Designing a nanobody against regulator of ribonuclease activity B

The target is regulator of ribonuclease activity B from Pseudomonas, possibly a single domain of it. The binding site spans a helical face, neighbouring strands with several acidic side chains, and a nearby loop.

Target sequence: MAILEDLMNQVPTDIDVLISLDAQGDNFNTQRDVDFVFYAKALHQGEAAVGFINDFRFGTAKLETVSEEQHRILVTIHSQITQEVILCLSGYMACLARLFDLDYDGWGCIAQRPT

Starting nanobody: QWQLVESGGGLVQAGGSLRLSCTASGFTFDINLMGWYRQTAGNEREWVAWIYIGGTTRYADSVKGRFTISRDNAKNTVYLQMNSLKPEDTAVYYCAASDQAYSGPNPKAYWGQGTPVTVSS

Every structure and binding outcome here comes from prediction, and nothing has been measured. Numbering runs sequentially along each chain rather than by an antibody scheme. All swaps are in the nanobody, and each variant is compared with its parent, the best design so far.

At the start, CDR3 lies along a target strand, with Ala101 and Ser103 pairing their backbones with target Cys109 and Trp107. CDR2 rests on the helix, while Asp30 in CDR1 forms a salt bridge with target Arg113.

What do Asp30Glu, Ser103Ile and Gly104Leu do together? They bring a large predicted loss. The nanobody shifts, giving up the salt bridge to target Arg113 and the backbone bonds to target Trp107 and Cys109. The bulkier loop may not fit against the strand.

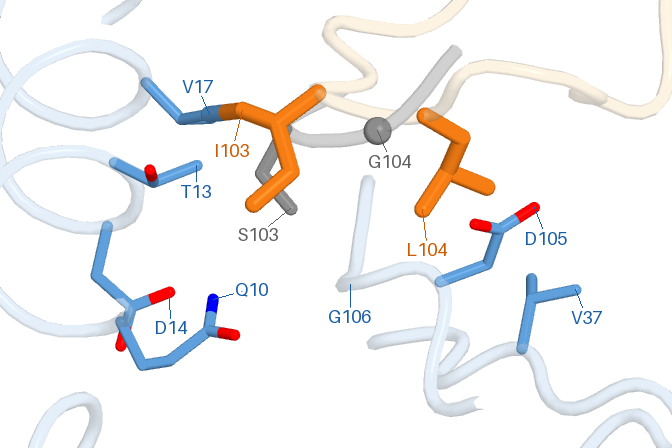
Ser103Ile and Gly104Leu near target Thr13, Asp105 and Gly106, with old side chains gray, new ones orange and target residues blue. Dashes in these pictures mark polar contacts in a single prediction; only those that persist from model to model count as bonds in the text.

How does Asn32Met fare with Tyr102Phe? The modelled interaction gets much weaker. Phe102 keeps the ring's packing but lacks the hydroxyl that bonded to target Asp105. Met32 drops the hydrogen bond to target Gln24, and Asp30 loses its salt bridge.

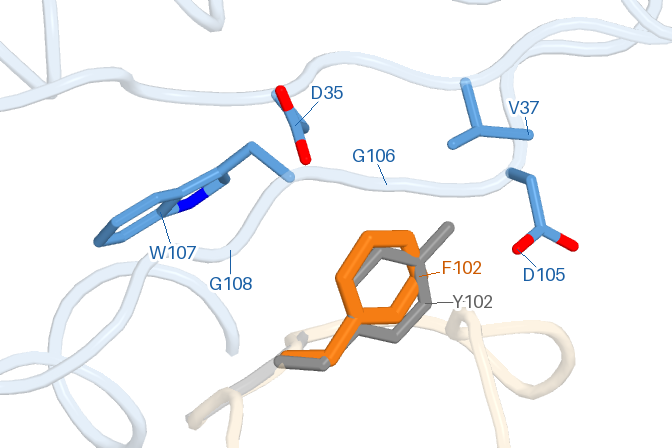
Tyr102Phe beside target Val37, Asp105 and Trp107.

What follows from Arg58Asn and Gly104Ser? The predicted effect is strongly negative. Both original residues only graze the target, and the variant cannot be placed reliably, so contacts offer no explanation.

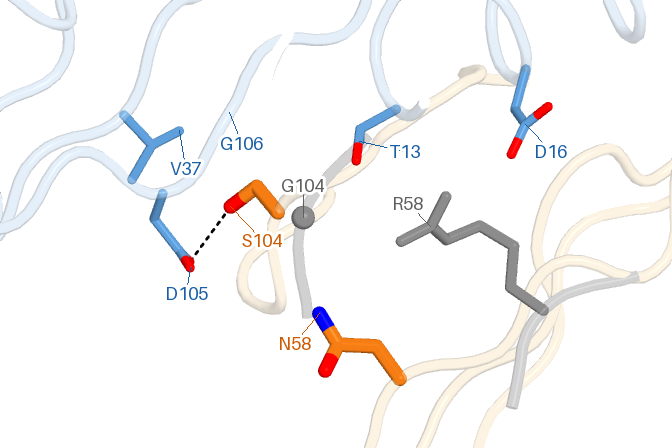
Gly104Ser and Arg58Asn with target Thr13, Asp105 and Gly106.

What about Asn32Leu with Tyr102Ile? The predicted loss is large. Leu32 touches target Gln24 but cannot hydrogen-bond through its side chain. Of the tyrosine's broad footprint, Ile102 retains only target Gly108, suggesting that this surface suits a flat ring.

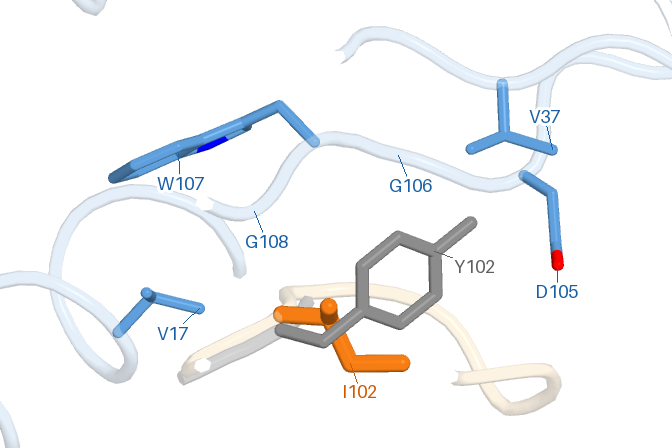
Tyr102Ile with target Val37, Trp107 and Gly108.

Does Asp99Glu matter? It gives a predicted gain and enters the parent. Both side chains lie against target Ile110. The extra methylene may improve the fit, though the contacts show no difference.

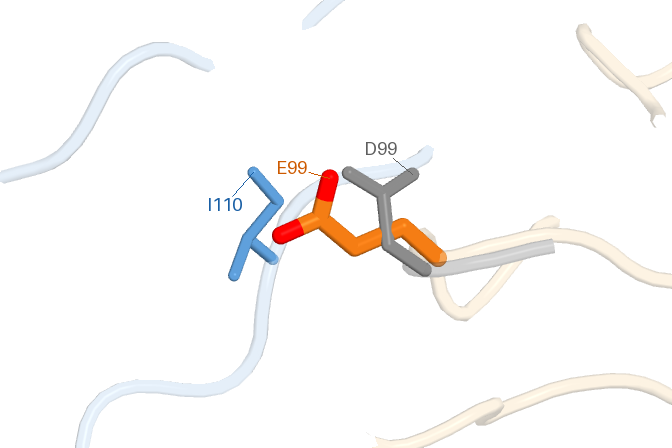
Asp99Glu next to target Ile110.

What does Gly104Thr do alone? It greatly weakens the modelled interaction. Threonine adds hydrogen bonds to target Asp105, but Tyr102 trades its own bond there for one to target Asp35 and leaves target Val37. Despite new contacts elsewhere, a side chain here seems to disturb the neighbouring ring.

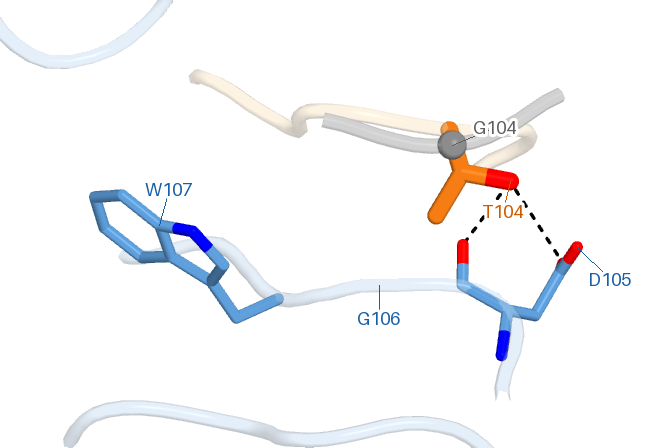
Gly104Thr beside target Asp105, Gly106 and Trp107.

How do Ile53Val, Arg58His and Ala101Tyr compare with the parent? Their predicted effect is negative. Val53 still meets target Gln24, and His58 has no stable partner. Tyr101 covers more of the helix, but perhaps crowds its neighbours: Asn32 loses its bond to target Gln24, and Tyr52 leaves target Val17.

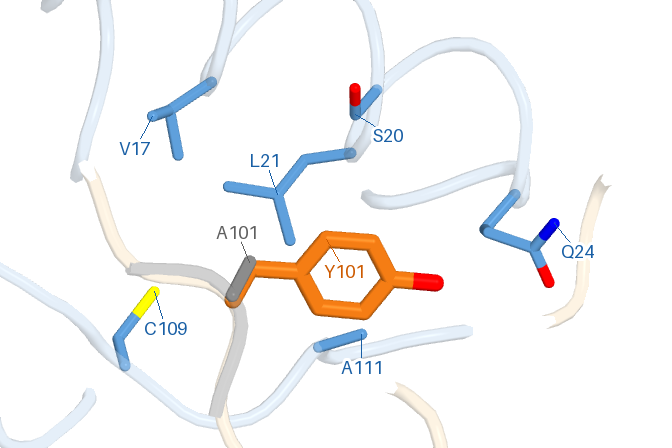
Ala101Tyr among target Ser20, Leu21 and Gln24.

What comes of Ile53Tyr and Gln100Tyr? The modelled interaction gets stronger, and both carry forward. Tyr53 extends from target Gln24 to Ala23. Tyr100 preserves the hydrogen bond to target Asp35 while spreading over target Gly108, Cys109 and Ile110, and Asn32 gains a bond to target Ser20. Either ring may help by covering more surface.

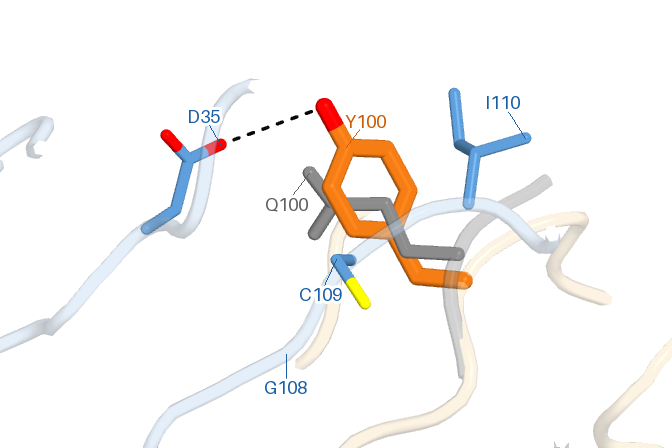
Gln100Tyr with target Asp35, Gly108, Cys109 and Ile110.

Where do Asn32Leu, Ala101Phe and Pro105His lead? They lead to a large predicted loss. Phe101 reaches target Ser20 and Gln24, but Leu32 forfeits the hydrogen bonds to both. His105 bonds through its backbone to target Asp105, while the side chain of Asn106 lets go of that residue.

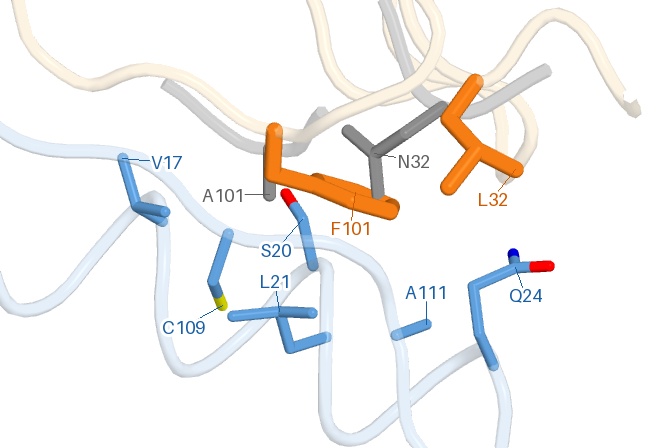
Ala101Phe and Asn32Leu near target Ser20, Leu21 and Gln24.

How does Tyr102Trp perform? The predicted effect is roughly neutral. The indole can donate a hydrogen bond as the hydroxyl did, and the link to target Asp105 survives. Added packing against target Asp35 and Gly108 may be offset by Tyr100 leaving that glycine. The parent stays.

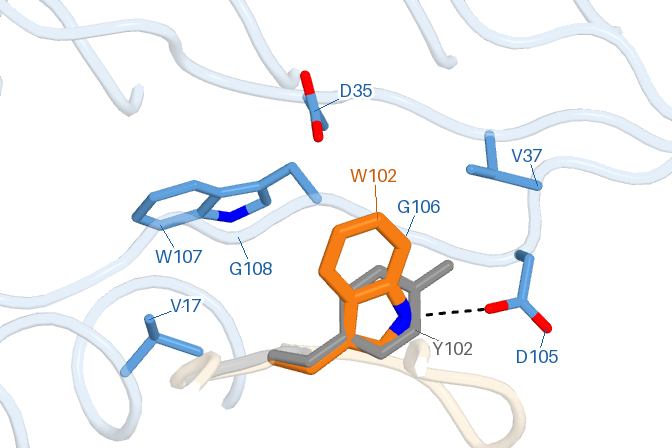
Tyr102Trp among target Asp35, Val37, Asp105 and Gly108.

Does Thr56Arg make a difference? The modelled interaction is about unchanged, and the swap is not kept. Threonine already touches target Asp16; arginine adds a salt bridge to it and reaches target Ile19. The cost of stripping water from the charges may cancel the benefit.

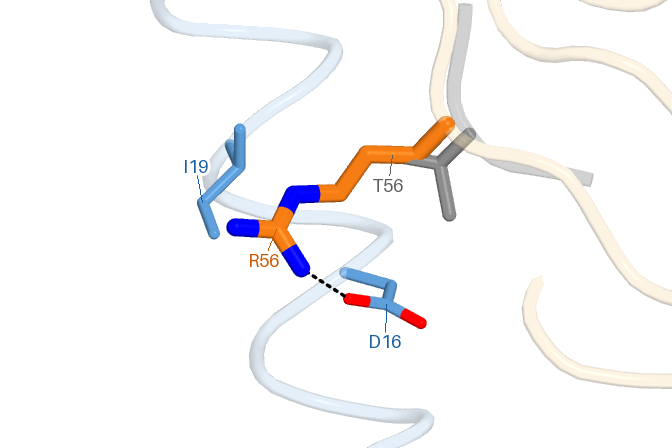
Thr56Arg beside target Asp16 and Ile19.

What happens with Ser103Phe? A large predicted loss follows. The ring finds target Thr13, but serine's backbone and side-chain bonds to the backbone of target Trp107 disappear. Asn106 also loosens from target Asp105. The small hydroxyl side chain probably secures the strand pairing.

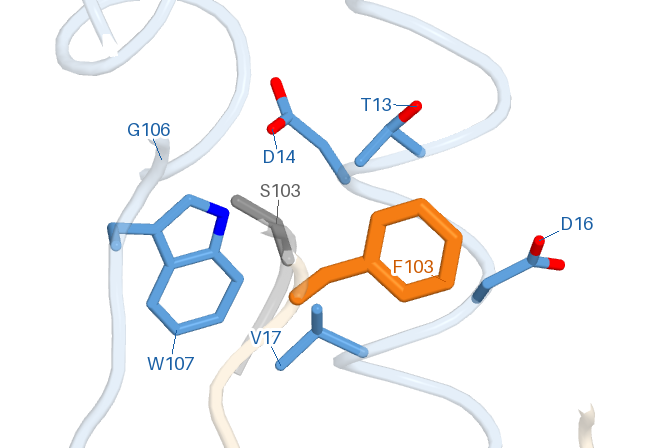
Ser103Phe with target Thr13 and Trp107.

What do Tyr52Leu, Tyr102Trp and Pro105Arg bring? They bring a predicted gain, and all three join the parent. Leu52 keeps the packing against target Val17 and Ser20, and Trp102 again reaches target Asp35 and Gly108. Where proline merely rested against target Asp105, Arg105 forms salt bridges with target Asp103 and Asp105, although Asn106 loses its side-chain bond. No single swap can take the credit.

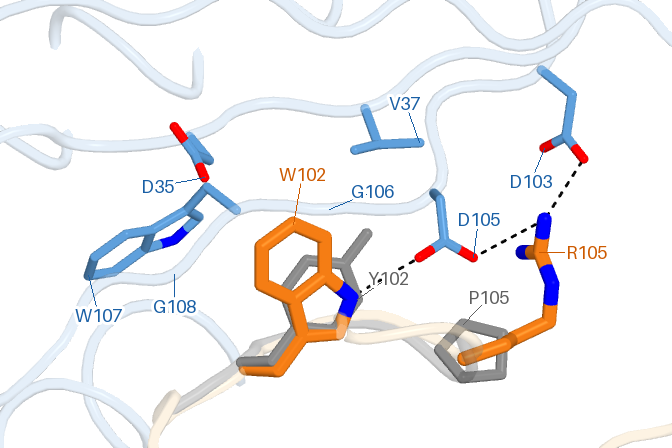
Tyr102Trp and Pro105Arg with target Asp35, Asp103 and Asp105.

How does Asp30Ser combine with Gly104Arg? The modelled interaction becomes far weaker. Ser30 cannot maintain the salt bridge to target Arg113. Arg104 presses against target Asp105 and Gly106, while Trp102 loses its bond to the first and its packing against the second, suggesting competition for space.

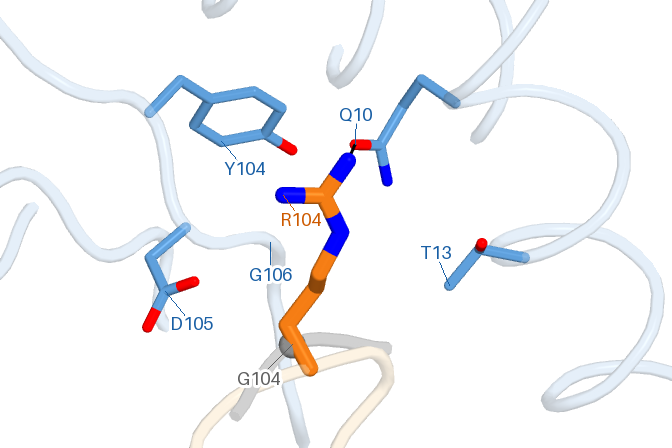
Gly104Arg near target Asp105 and Gly106.

What does Arg105His change? There is no clear predicted gain or loss, so arginine stays. The salt bridges vanish, but the backbone bond to target Asp105 remains, and Asn106 recovers contacts with target Tyr39 and Asp105. The two binder positions may compensate for each other.

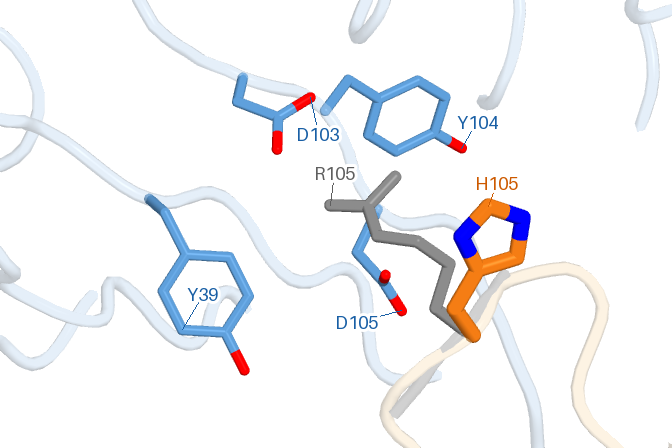
Arg105His with target Tyr39, Asp103 and Asp105.

What of Leu52Phe, Ala101His and Asn106Leu? Their predicted effect is sharply negative. His101 gains hydrogen bonds to target Ser20 and Gln24, yet Phe52 loses target Val17 and Tyr53 loses target Gln24. Neither Leu106 nor Trp102 bonds to target Asp105, so both helix and strand contacts suffer.

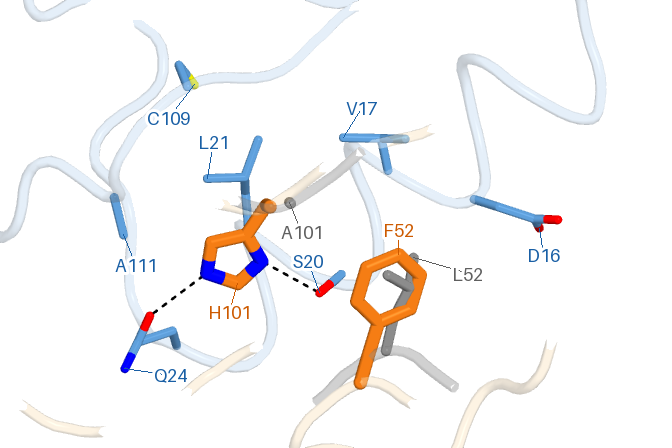
Ala101His and Leu52Phe near target Val17, Ser20 and Gln24.

How does Leu52Val turn out? It causes a large predicted loss. Valine, one carbon shorter, leaves target Val17 and only brushes target Ser20 and Gln24. Tyr53 and Arg58 also lose helix contacts, so leucine's reach appears to help seat CDR2.

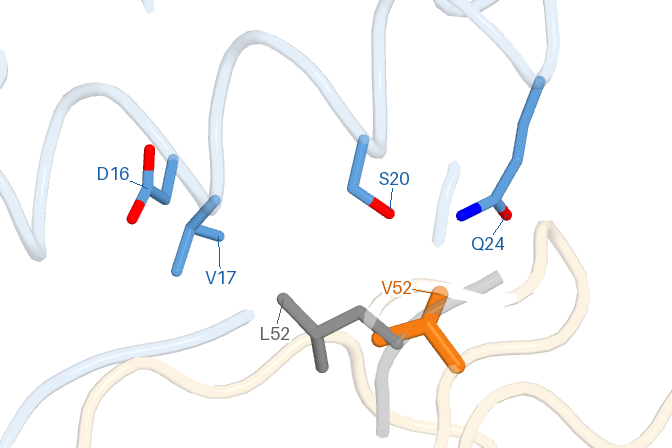
Leu52Val beside target Val17, Ser20 and Gln24.

What results from Asp30Glu, Tyr53Leu and Asn106His? The modelled interaction holds about steady, and the parent is retained. Glu30 preserves the salt bridge to target Arg113, Leu53 meets target Gln24, and His106 keeps the backbone bond to target Asp105. Contact with target Ala23 and the bond from Tyr100 to target Asp35 go at little apparent net cost.

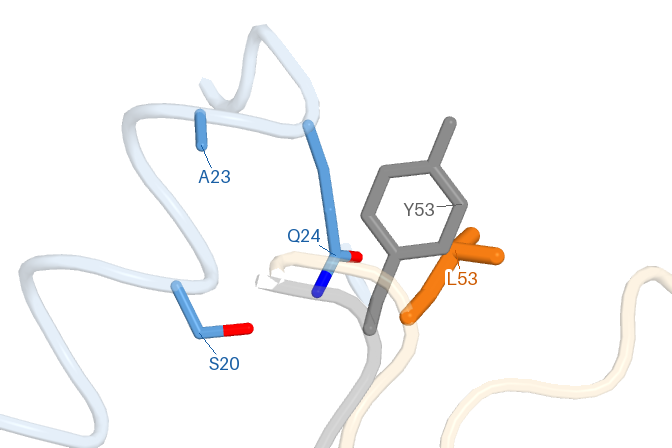
Tyr53Leu with target Ser20, Ala23 and Gln24.

How do Ser103Arg and Gly104Ala fare? The predicted loss is large. Arg103 keeps the backbone pairing with target Trp107 and adds a salt bridge to target Asp14, but serine's side-chain bond is gone. Ala104 settles against target Asp105 and Gly106 as Trp102 loses its hold on both, so even a methyl group may be too much here.

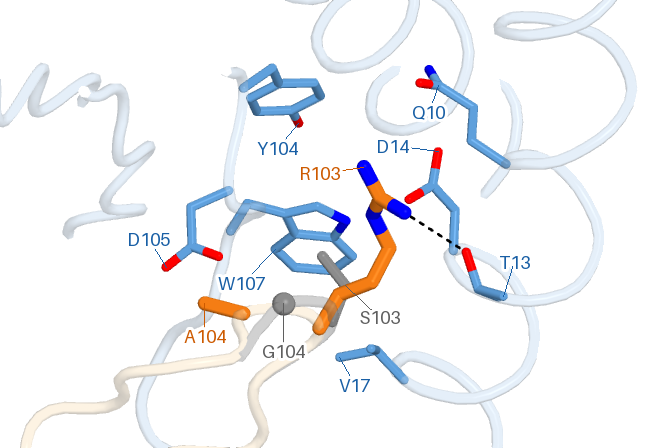
Ser103Arg and Gly104Ala near target Asp14, Asp105 and Trp107.

The best design overall carries Tyr52Leu, Ile53Tyr, Asp99Glu, Gln100Tyr, Tyr102Trp and Pro105Arg. It shows a large predicted gain over the start, with a confidently modelled interface.

Final nanobody: QWQLVESGGGLVQAGGSLRLSCTASGFTFDINLMGWYRQTAGNEREWVAWILYGGTTRYADSVKGRFTISRDNAKNTVYLQMNSLKPEDTAVYYCAASEYAWSGRNPKAYWGQGTPVTVSS

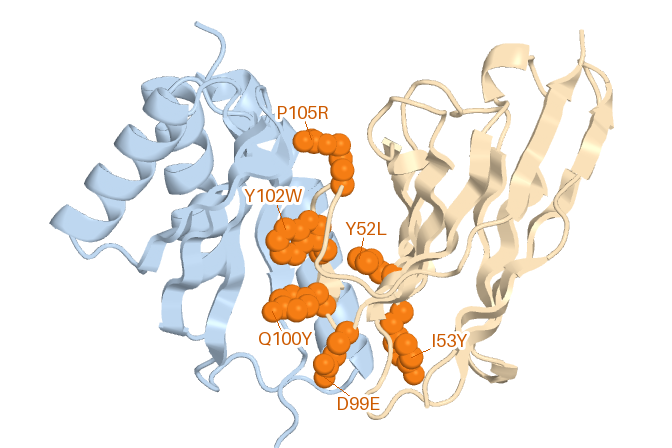
The final complex, with the target pale blue, the nanobody pale orange and side chains that differ from the start as orange spheres.

The predictions favor a CDR3 that pairs its backbone with target Trp107 and Cys109, using small residues at Ala101, Ser103 and Gly104. Alongside them, they favor Glu99 against target Ile110 and, at binder position 102, a ring that can donate a hydrogen bond to target Asp105. Tyr100 and Tyr53 are favored as a pair, while binder positions 56, 105 and 106 allow some variety.

Toward the target helix, the favored designs have leucine or tyrosine at binder position 52 and a hydrogen-bonding Asn32, with an acidic residue at position 30 facing target Arg113 in the loop. The clearest things to avoid are replacing Gly104, enlarging Ser103 and shortening Leu52 to valine. Bulk at binder position 101 and hydrophobic swaps at 32 also look unfavorable, though they appear only in combinations. Added contacts tend to bring no predicted gain when they displace those already holding the strand and helix.